Nanobody variants against nitrogen regulatory protein

The target was nitrogen regulatory protein: MTLETILPPERALFGVPGGSKKRVLEFFSTFIAQNTPSLDSQEVFARLIGRERLGSTGIGNGVAIPHARSPHCHSPVAAFLQLAEPIDFDAIDGEPVDLVFVLLVPEEADDTHLALLSQVASIMNDVDTRVALRKSNSQRELHERLIEAIRRQTPTPL

The starting binder was this nanobody, numbered sequentially along its chain: QWQLVESGGGLVQAGGSLRLSCTASGFTFSTNNMGWYRQTAGNEREWVAFITFNGVPAYADSVKGRFTISRDNAKNTVYLQMNSLKPEDTAVYYCATAAGGYGGKLSWGQGTPVTVSS

The predicted pose of the binder on its target:
């Protein structure tokens, strides 16, 4: 299982409604539940907000990586949100966030959660990746640039 | 340039229905997401509905089950079917897209007013 396989084109969202951390997490929870029948929007939102209470997932440079476990999540689900306007996310560097990489994992998938989260953080730490994503002007282009960044992290040497 | 033109607003009694339309030009409609927002006087615009380029919808909790967003790529048009309207749905409704805007920045139509009388 790779990050590429759990991030289909329809979950790289361009021009996502902003406003606040709560509104963005609510938008994601509504979106993913409407498009993943086993998930419940209120439960997903509660899990994401509960995780944020333990400490912000805003890792700096305009990036947040909201993540949570969900008992109705049967396999890892990733989504990428390019926000229409940057929002306050209480990020560690005090900067507003416009790039949000959300990860949901099953309740019982501890090792899978850490590996995927680490991979997401590594991808989003790359300045060239953040620049390329911010130059996107469509959802298709955003997804293509995300996939290119994921593939650079997992090279196939020959 | 690109343009978004909303239509279909008006006065309707509570419990009634309206269908809003938004016609787009100047960008490739079929590859871009579309959204509906609404605004009451003195307040910020509030997200209502979102539809991806390939037809996957999302709705704000306040309208879920009553509103349906859809798109017709042949007509470069996104629709908002509003059923079971309530007085609190009274607002100016705006169509929005991030198409052609770097970093996902939204552009807006001029809006179409909707009034729901009790």
């Amino acid at each position: 299982m790779t990050l590429e396989t759990i991030l289909p084109p329809e979950r790289a969202l361009f021009g996502v409604p902003g406003g606040s951390k709560k509104r963005v997490l609510e938008f994601f929870s509504t979106f993913i539940a409407q498009n993943t029948p086993s998930l419940d929007s209120q439960e997903v939102f509660a899990r994401l907000i509960g995780r944020e209470r333990l400490g912000s997932t805003g890792i700096g440079n305009g990036v947040a990586i909201p993540h949570a476990r969900s008992p109705h999540c049967h396999s890892p689900v990733a989504a990428f949100l390019q926000l229409a306007e940057p929002i306050d996310f209480d990020a560690i560097d005090g900067e507003p966030v416009d790039l949000v990489f959300v990860l949901l994992v099953p309740e019982e998938a501890d090792d899978t959660h850490l590996a995927l989260l680490s991979q997401v953080a590594s991808i989003m730490n790359d300045v060239d990746t953040r620049v390329a994503l911010r130059k996107s002007n469509s959802q298709r282009e955003l997804h293509e640039r995300l996939i290119e960044a994921i593939r650079r992290q997992t090279p196939t040497p020959l | 340039q690109w343009q978004l033109v909303e239509s279909g607003g008006g006065l309707v009694q509570a419990g009634g229905s309206l269908r809003l339309s938004c016609t787009a030009s100047g960008f490739t409609f079929s590859t871009n997401n579309m959204g509906w927002y609404r605004q009451t006087a003195g307040n910020e615009r509030e997200w209502v509905a979102f539809i991806t380029f390939n037809g996957v919808p999302a709705y704000a909790d306040s309208v879920k089950g009553r509103f349906t967003i859809s798109r017709d790529n042949a007509k470069n048009t996104v629709y908002l079917q509003m059923n079971s309207l309530k007085p609190e749905d009274t607002a100016v409704y705006y169509c929005a897209t991030a198409a052609g805007g770097y970093g996902g920045k939204l552009s807006w139509g001029q809006g179409t007013p909707v009034t729901v009388s009790s």

All structures and binding outcomes described here were computed predictions, not measurements.

With binder glycine 101 changed to asparagine, glycine 103 to tyrosine and glycine 104 to methionine, binding was predicted to be far poorer than for the starting design, which served as the first reference. Gly103 had made backbone hydrogen bonds to target Gln82 and Arg134, while the other two glycines lay lightly against the surface. The variant could not be placed reliably. This loop, CDR3, may have lacked room for the added side chains.

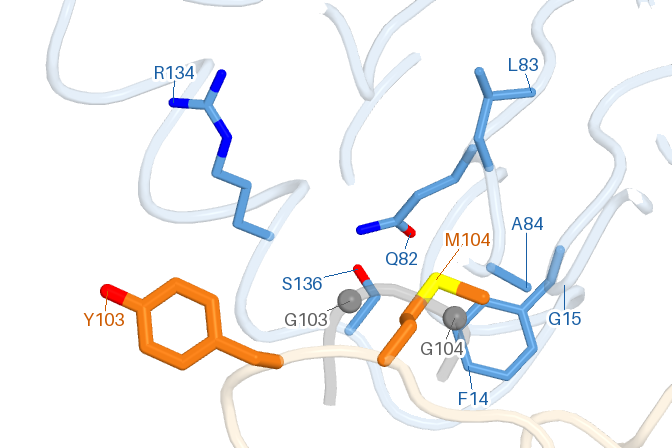
Binder glycine 103 to tyrosine and glycine 104 to methionine are shown near target Phe14, Gln82 and Arg134, with old residues gray, new ones orange and the target blue. The close-ups each come from a single predicted structure, whose polar contacts are dashed; the description keeps to bonds found in a majority of the models.

After phenylalanine 53 to valine, tyrosine 59 to isoleucine and lysine 105 to tyrosine, predicted engagement of the target waned. Binder Ile59 gained a backbone hydrogen bond to target Gln34, but Val53 lost the packing that Phe53 had made against target Gln139. The contacts did not establish which edit was responsible.

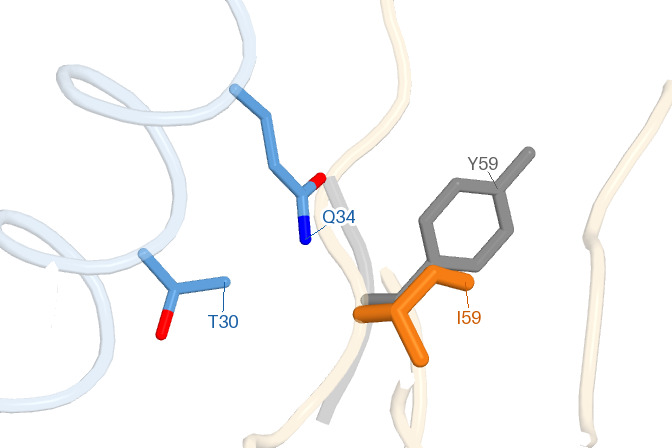
Binder tyrosine 59 to isoleucine is shown beside target Thr30 and Gln34.

The model suggested that valine 56 to proline with tyrosine 102 to arginine left affinity about where it was. Proline kept valine's packing against target Phe31 and Asn35. Arg102 gained a backbone hydrogen bond to target Asn137 but brought its positive charge near target Lys135, and binder Thr52 lost contact with target Phe31. Gains and losses may have cancelled, and the reference was kept.

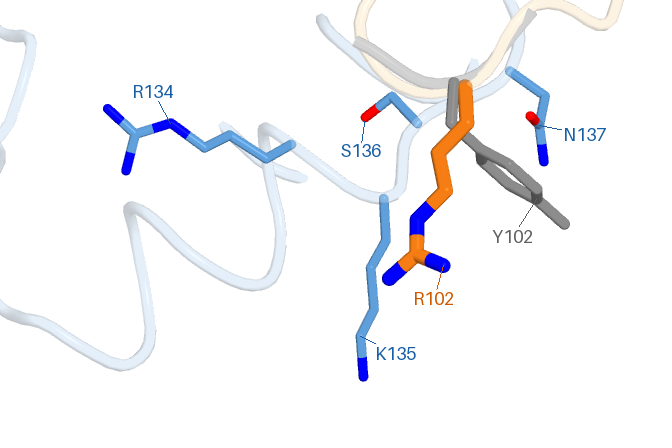
Binder tyrosine 102 to arginine is shown with target Arg134 through Asn137.

Versus the reference, the variant with phenylalanine 53 to threonine and valine 56 to asparagine was predicted to be the stronger binder, and both edits were carried forward. In CDR2, Thr53 only grazed target Gln139, and Asn56 kept contact with target Phe31. Nearby, binder Phe50 gained packing against target Gly15 and Val16, so the benefit may have come from how the whole loop settled.

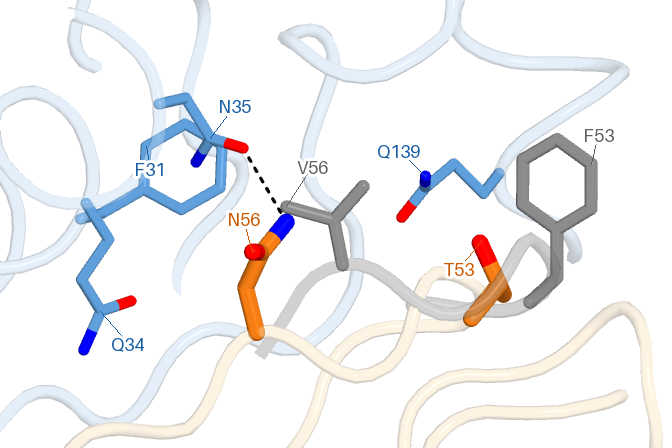
Binder valine 56 to asparagine and phenylalanine 53 to threonine are shown with target Phe31, Gln34, Asn35 and Gln139.

Carrying proline 57 to threonine, the binder formed a stronger modelled interaction and became the new reference. Pro57 had merely brushed target Gln34, whereas Thr57 made a backbone hydrogen bond to it. Proline has no amide hydrogen and restricts the backbone, so replacing it plausibly let CDR2 meet this target helix more favorably.

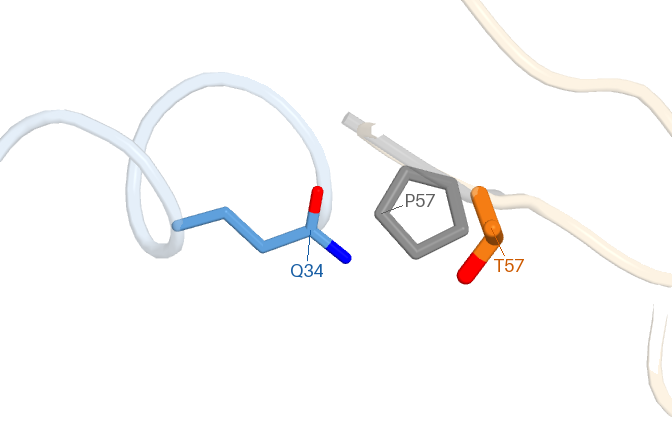
Binder proline 57 to threonine is shown beside target Gln34.

Predicted affinity after asparagine 56 to serine, glycine 103 to leucine and glycine 104 to serine was greatly reduced. In the reference, Asn56 now lay against target Phe31 and Gln34 and hydrogen-bonded to target Asn35, while Gly103 paired with the backbone of target Arg134 and Ser136. No dependable binding arrangement emerged for the variant, again suggesting that the glycine pair occupied a tight space.

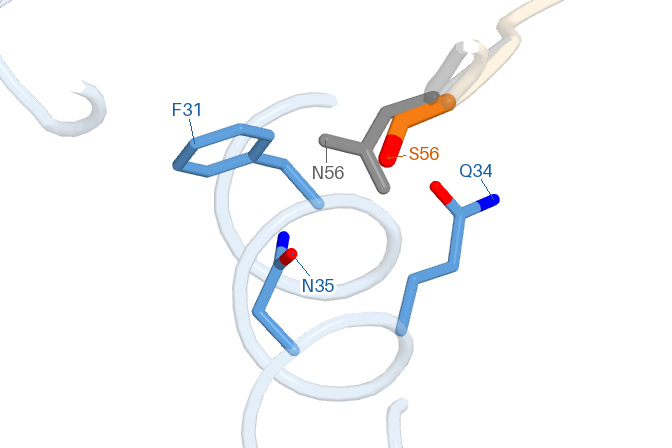
Binder asparagine 56 to serine is shown near target Phe31, Gln34 and Asn35, with the variant overlaid on the reference pose.

When asparagine 56 and tyrosine 102 were both changed to arginine, binding was expected to be poorer. Arg56 preserved the hydrogen bond to target Asn35, and Arg102 still rested against target Lys135, but a salt bridge between binder Lys64 and target Glu26 disappeared. That loss or the added positive charge may have mattered.

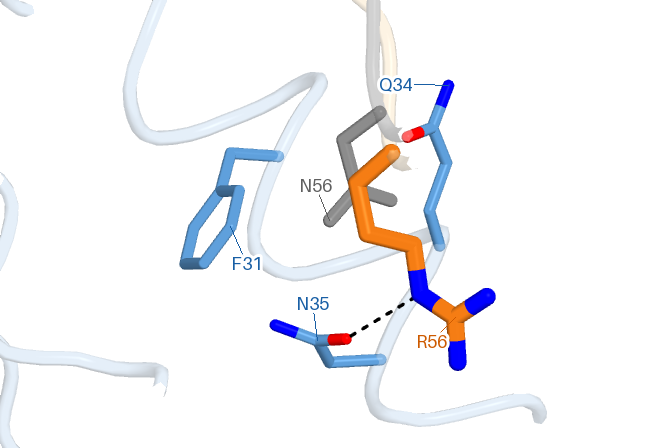
Binder asparagine 56 to arginine is shown with target Phe31, Gln34 and Asn35.

With glycine 100 to serine alone, computed engagement fell sharply. Gly100 had shared a backbone-to-backbone hydrogen bond with target Asn137, whereas Ser100 held no consistent contact. Binder Phe50 also lost target Val16, and binder Lys64 its salt bridge. Glycine can adopt backbone angles that strain other residues, and the bond probably depended on that freedom or on its small size.

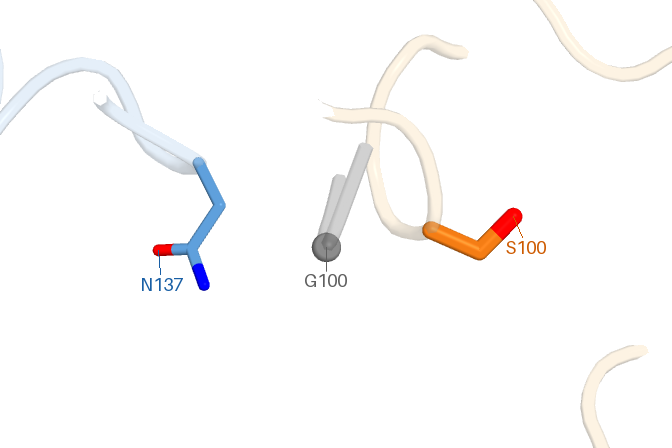
Binder glycine 100 to serine is shown beside target Asn137.

The model indicated that asparagine 56 to histidine with glycine 101 to tyrosine left affinity far lower. Asn56 had bonded to target Asn35, and Gly101 had skimmed target Phe14, Ser136 and Asn137. Either new ring might have crowded its site, but the variant's placement was too uncertain to tell.

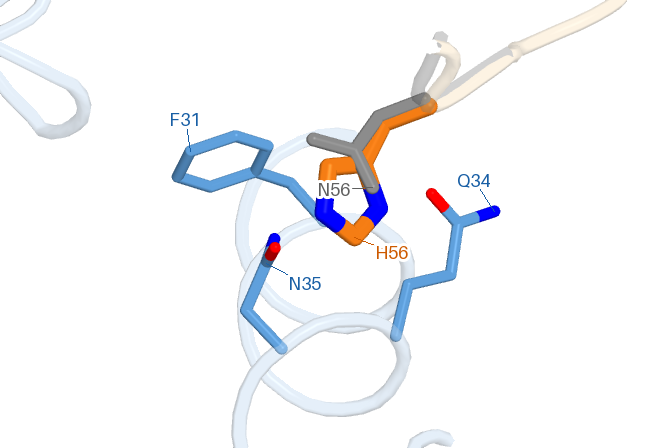
Binder asparagine 56 to histidine is shown near target Phe31, Gln34 and Asn35, with the variant overlaid on the reference pose.

Against the reference, the variant with threonine 53 to isoleucine, alanine 58 to valine and lysine 105 to arginine was predicted to bind more strongly, and it became the reference. Ile53 restored packing against target Gln139, Val58 reached target Thr30 as well as Phe27, and Arg105 only grazed target Ala84. Binder Trp47 also gained contact with target Phe27, and Asn56 a hydrogen bond to target Gln34. The larger nonpolar side chains likely filled space better, though no edit was tested alone.

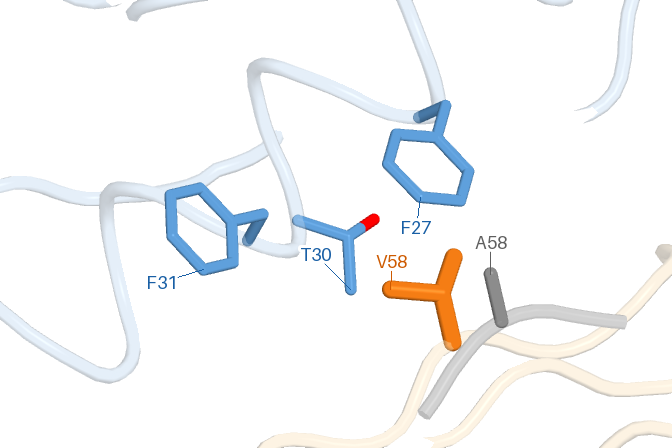
Binder alanine 58 to valine is shown with target Phe27, Thr30 and Phe31.

Carrying isoleucine 53 to asparagine, asparagine 56 to lysine and glycine 104 to methionine, the binder formed a much weaker predicted interaction. Met104 packed against target Phe14, Gly15, Gln82 and Ala84. However, Asn53 scarcely reached target Gln139, Lys56 lacked the hydrogen bonds to target Gln34 and Asn35, and Gly100 lost its bond to target Asn137. The new packing apparently could not repay those losses.

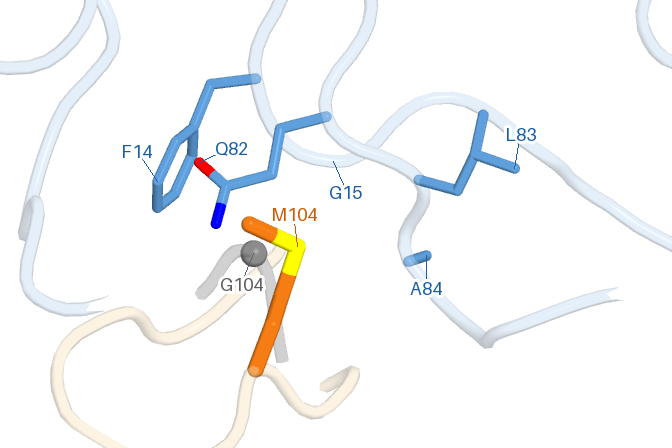
Binder glycine 104 to methionine is shown among target Phe14, Gly15, Gln82, Leu83 and Ala84.

Computed affinity after tyrosine 102 to arginine and leucine 106 to arginine dropped steeply. The binder shifted, and Arg102 formed a salt bridge with target Asp98 while sitting near the like charge of target Arg134. Arg106 gave up leucine's packing against target Ala84, and binder Asn56 lost both hydrogen bonds. The salt bridge seemed to come at the expense of the wider fit.

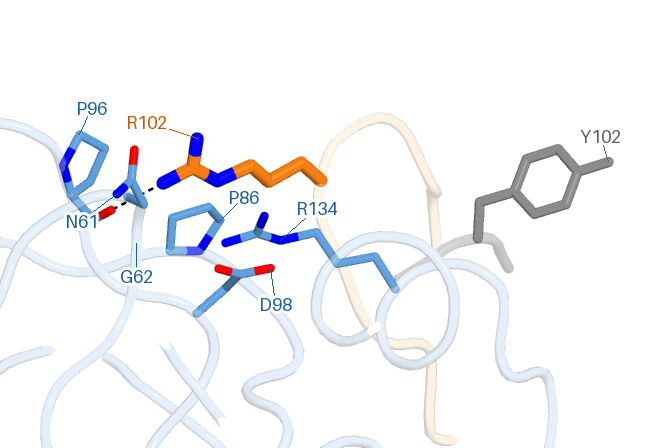
Binder tyrosine 102 to arginine is shown near target Pro96, Asp98 and Arg134, with the reference overlaid on the variant's pose.

With alanine 99 changed to aspartate, binding was predicted to be much poorer. Ala99 had only brushed target Asn137, and Asp99 made no lasting contact. Binder Gly100 lost its backbone bond to target Asn137, although Gly101 gained one, and the binder's Thr52 and Asn56 each lost an interaction. The larger, charged side chain may have rearranged CDR3.

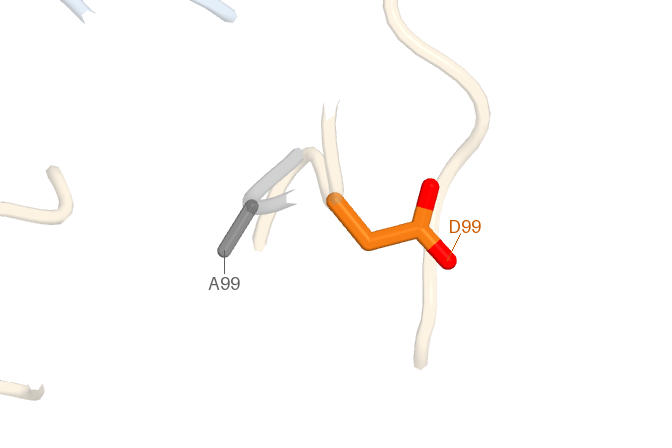
Binder alanine 99 to aspartate is shown with the reference overlaid on the variant's pose and no target residue close enough to draw.

After isoleucine 53 to valine, asparagine 54 to proline and glycine 101 to leucine, modelled engagement waned greatly. Val53 lost target Gln139, Pro54 lost a faint contact with target Glu10, and Asn56 no longer bonded to target Gln34. Leu101 touched the target as lightly as glycine had. These changes did not clearly explain so large a decline.

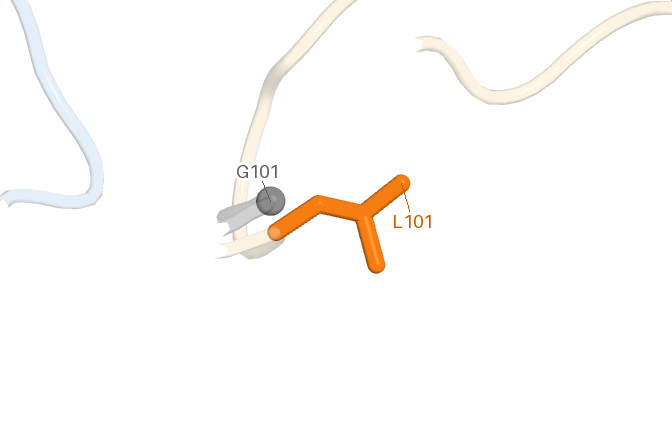
Binder glycine 101 to leucine is shown with no target residue near enough to draw.

The model suggested that alanine 98 to valine with tyrosine 102 to arginine left affinity far lower. Val98 reached target Gly15 and Ala84 in addition to Phe14, but Arg102 lost tyrosine's packing against target Lys135 and Asn137, and Gly100 lost its backbone bond. Since Arg102 had been tolerated in one earlier variant, valine may have pushed the loop outward, though that comparison involved a different background.

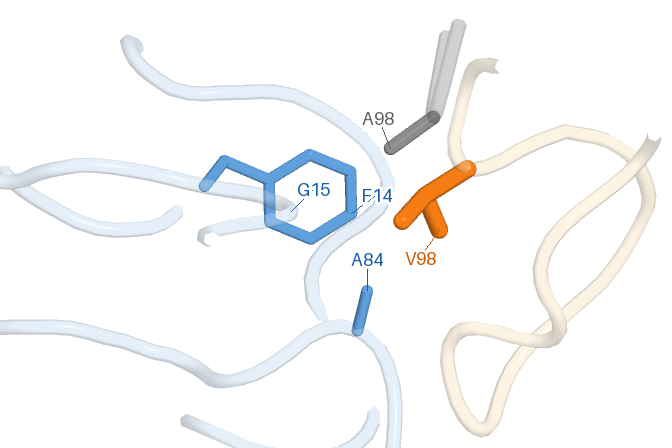
Binder alanine 98 to valine is shown with target Phe14, Gly15 and Ala84.

The best design combined phenylalanine 53 to isoleucine, valine 56 to asparagine, proline 57 to threonine, alanine 58 to valine and lysine 105 to arginine. It had a confidently modelled interface and was predicted to bind far better than the start: QWQLVESGGGLVQAGGSLRLSCTASGFTFSTNNMGWYRQTAGNEREWVAFITINGNTVYADSVKGRFTISRDNAKNTVYLQMNSLKPEDTAVYYCATAAGGYGGRLSWGQGTPVTVSS

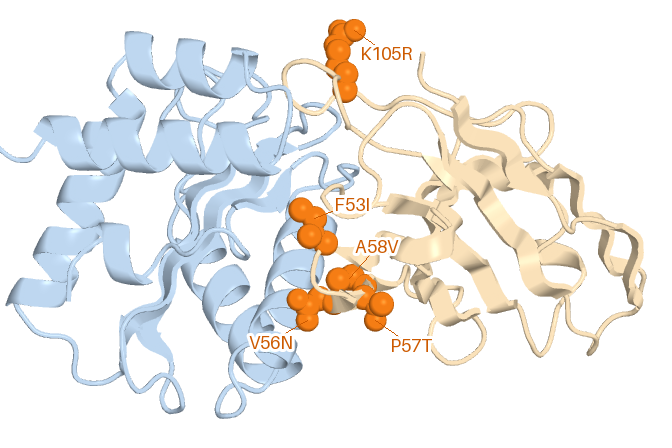
The final complex is shown with the target pale blue, the binder pale orange and side chains that differ from the start as orange spheres.

Against the target's helix from Phe27 to Asn35, the predictions favored a mix of packing and hydrogen bonding. Binder Trp47 and Phe50 supplied aromatic surfaces, Thr52 and Val58 compact packing, Asn56 a neutral amide for target Gln34 and Asn35, and Thr57 a backbone bond that proline had lacked. Binder Asn33 and the nonpolar Ile53 met target Gln139, although packing from position 53 was not essential for a gain.

In CDR3, the predictions favored small residues that let the backbone approach the target: Gly100 and Gly103 for hydrogen bonds to target Arg134, Ser136 and Asn137, with Ala98, Ala99, Gly101 and Gly104 around them. Binder Tyr102 and Leu106 provided the flanking packing. The clearest things to avoid were serine at binder position 100 and aspartate at 99. Combined edits also argued against enlarging the other small CDR3 residues or adding positive charge at 56, 102 or 106, even where doing so created new contacts.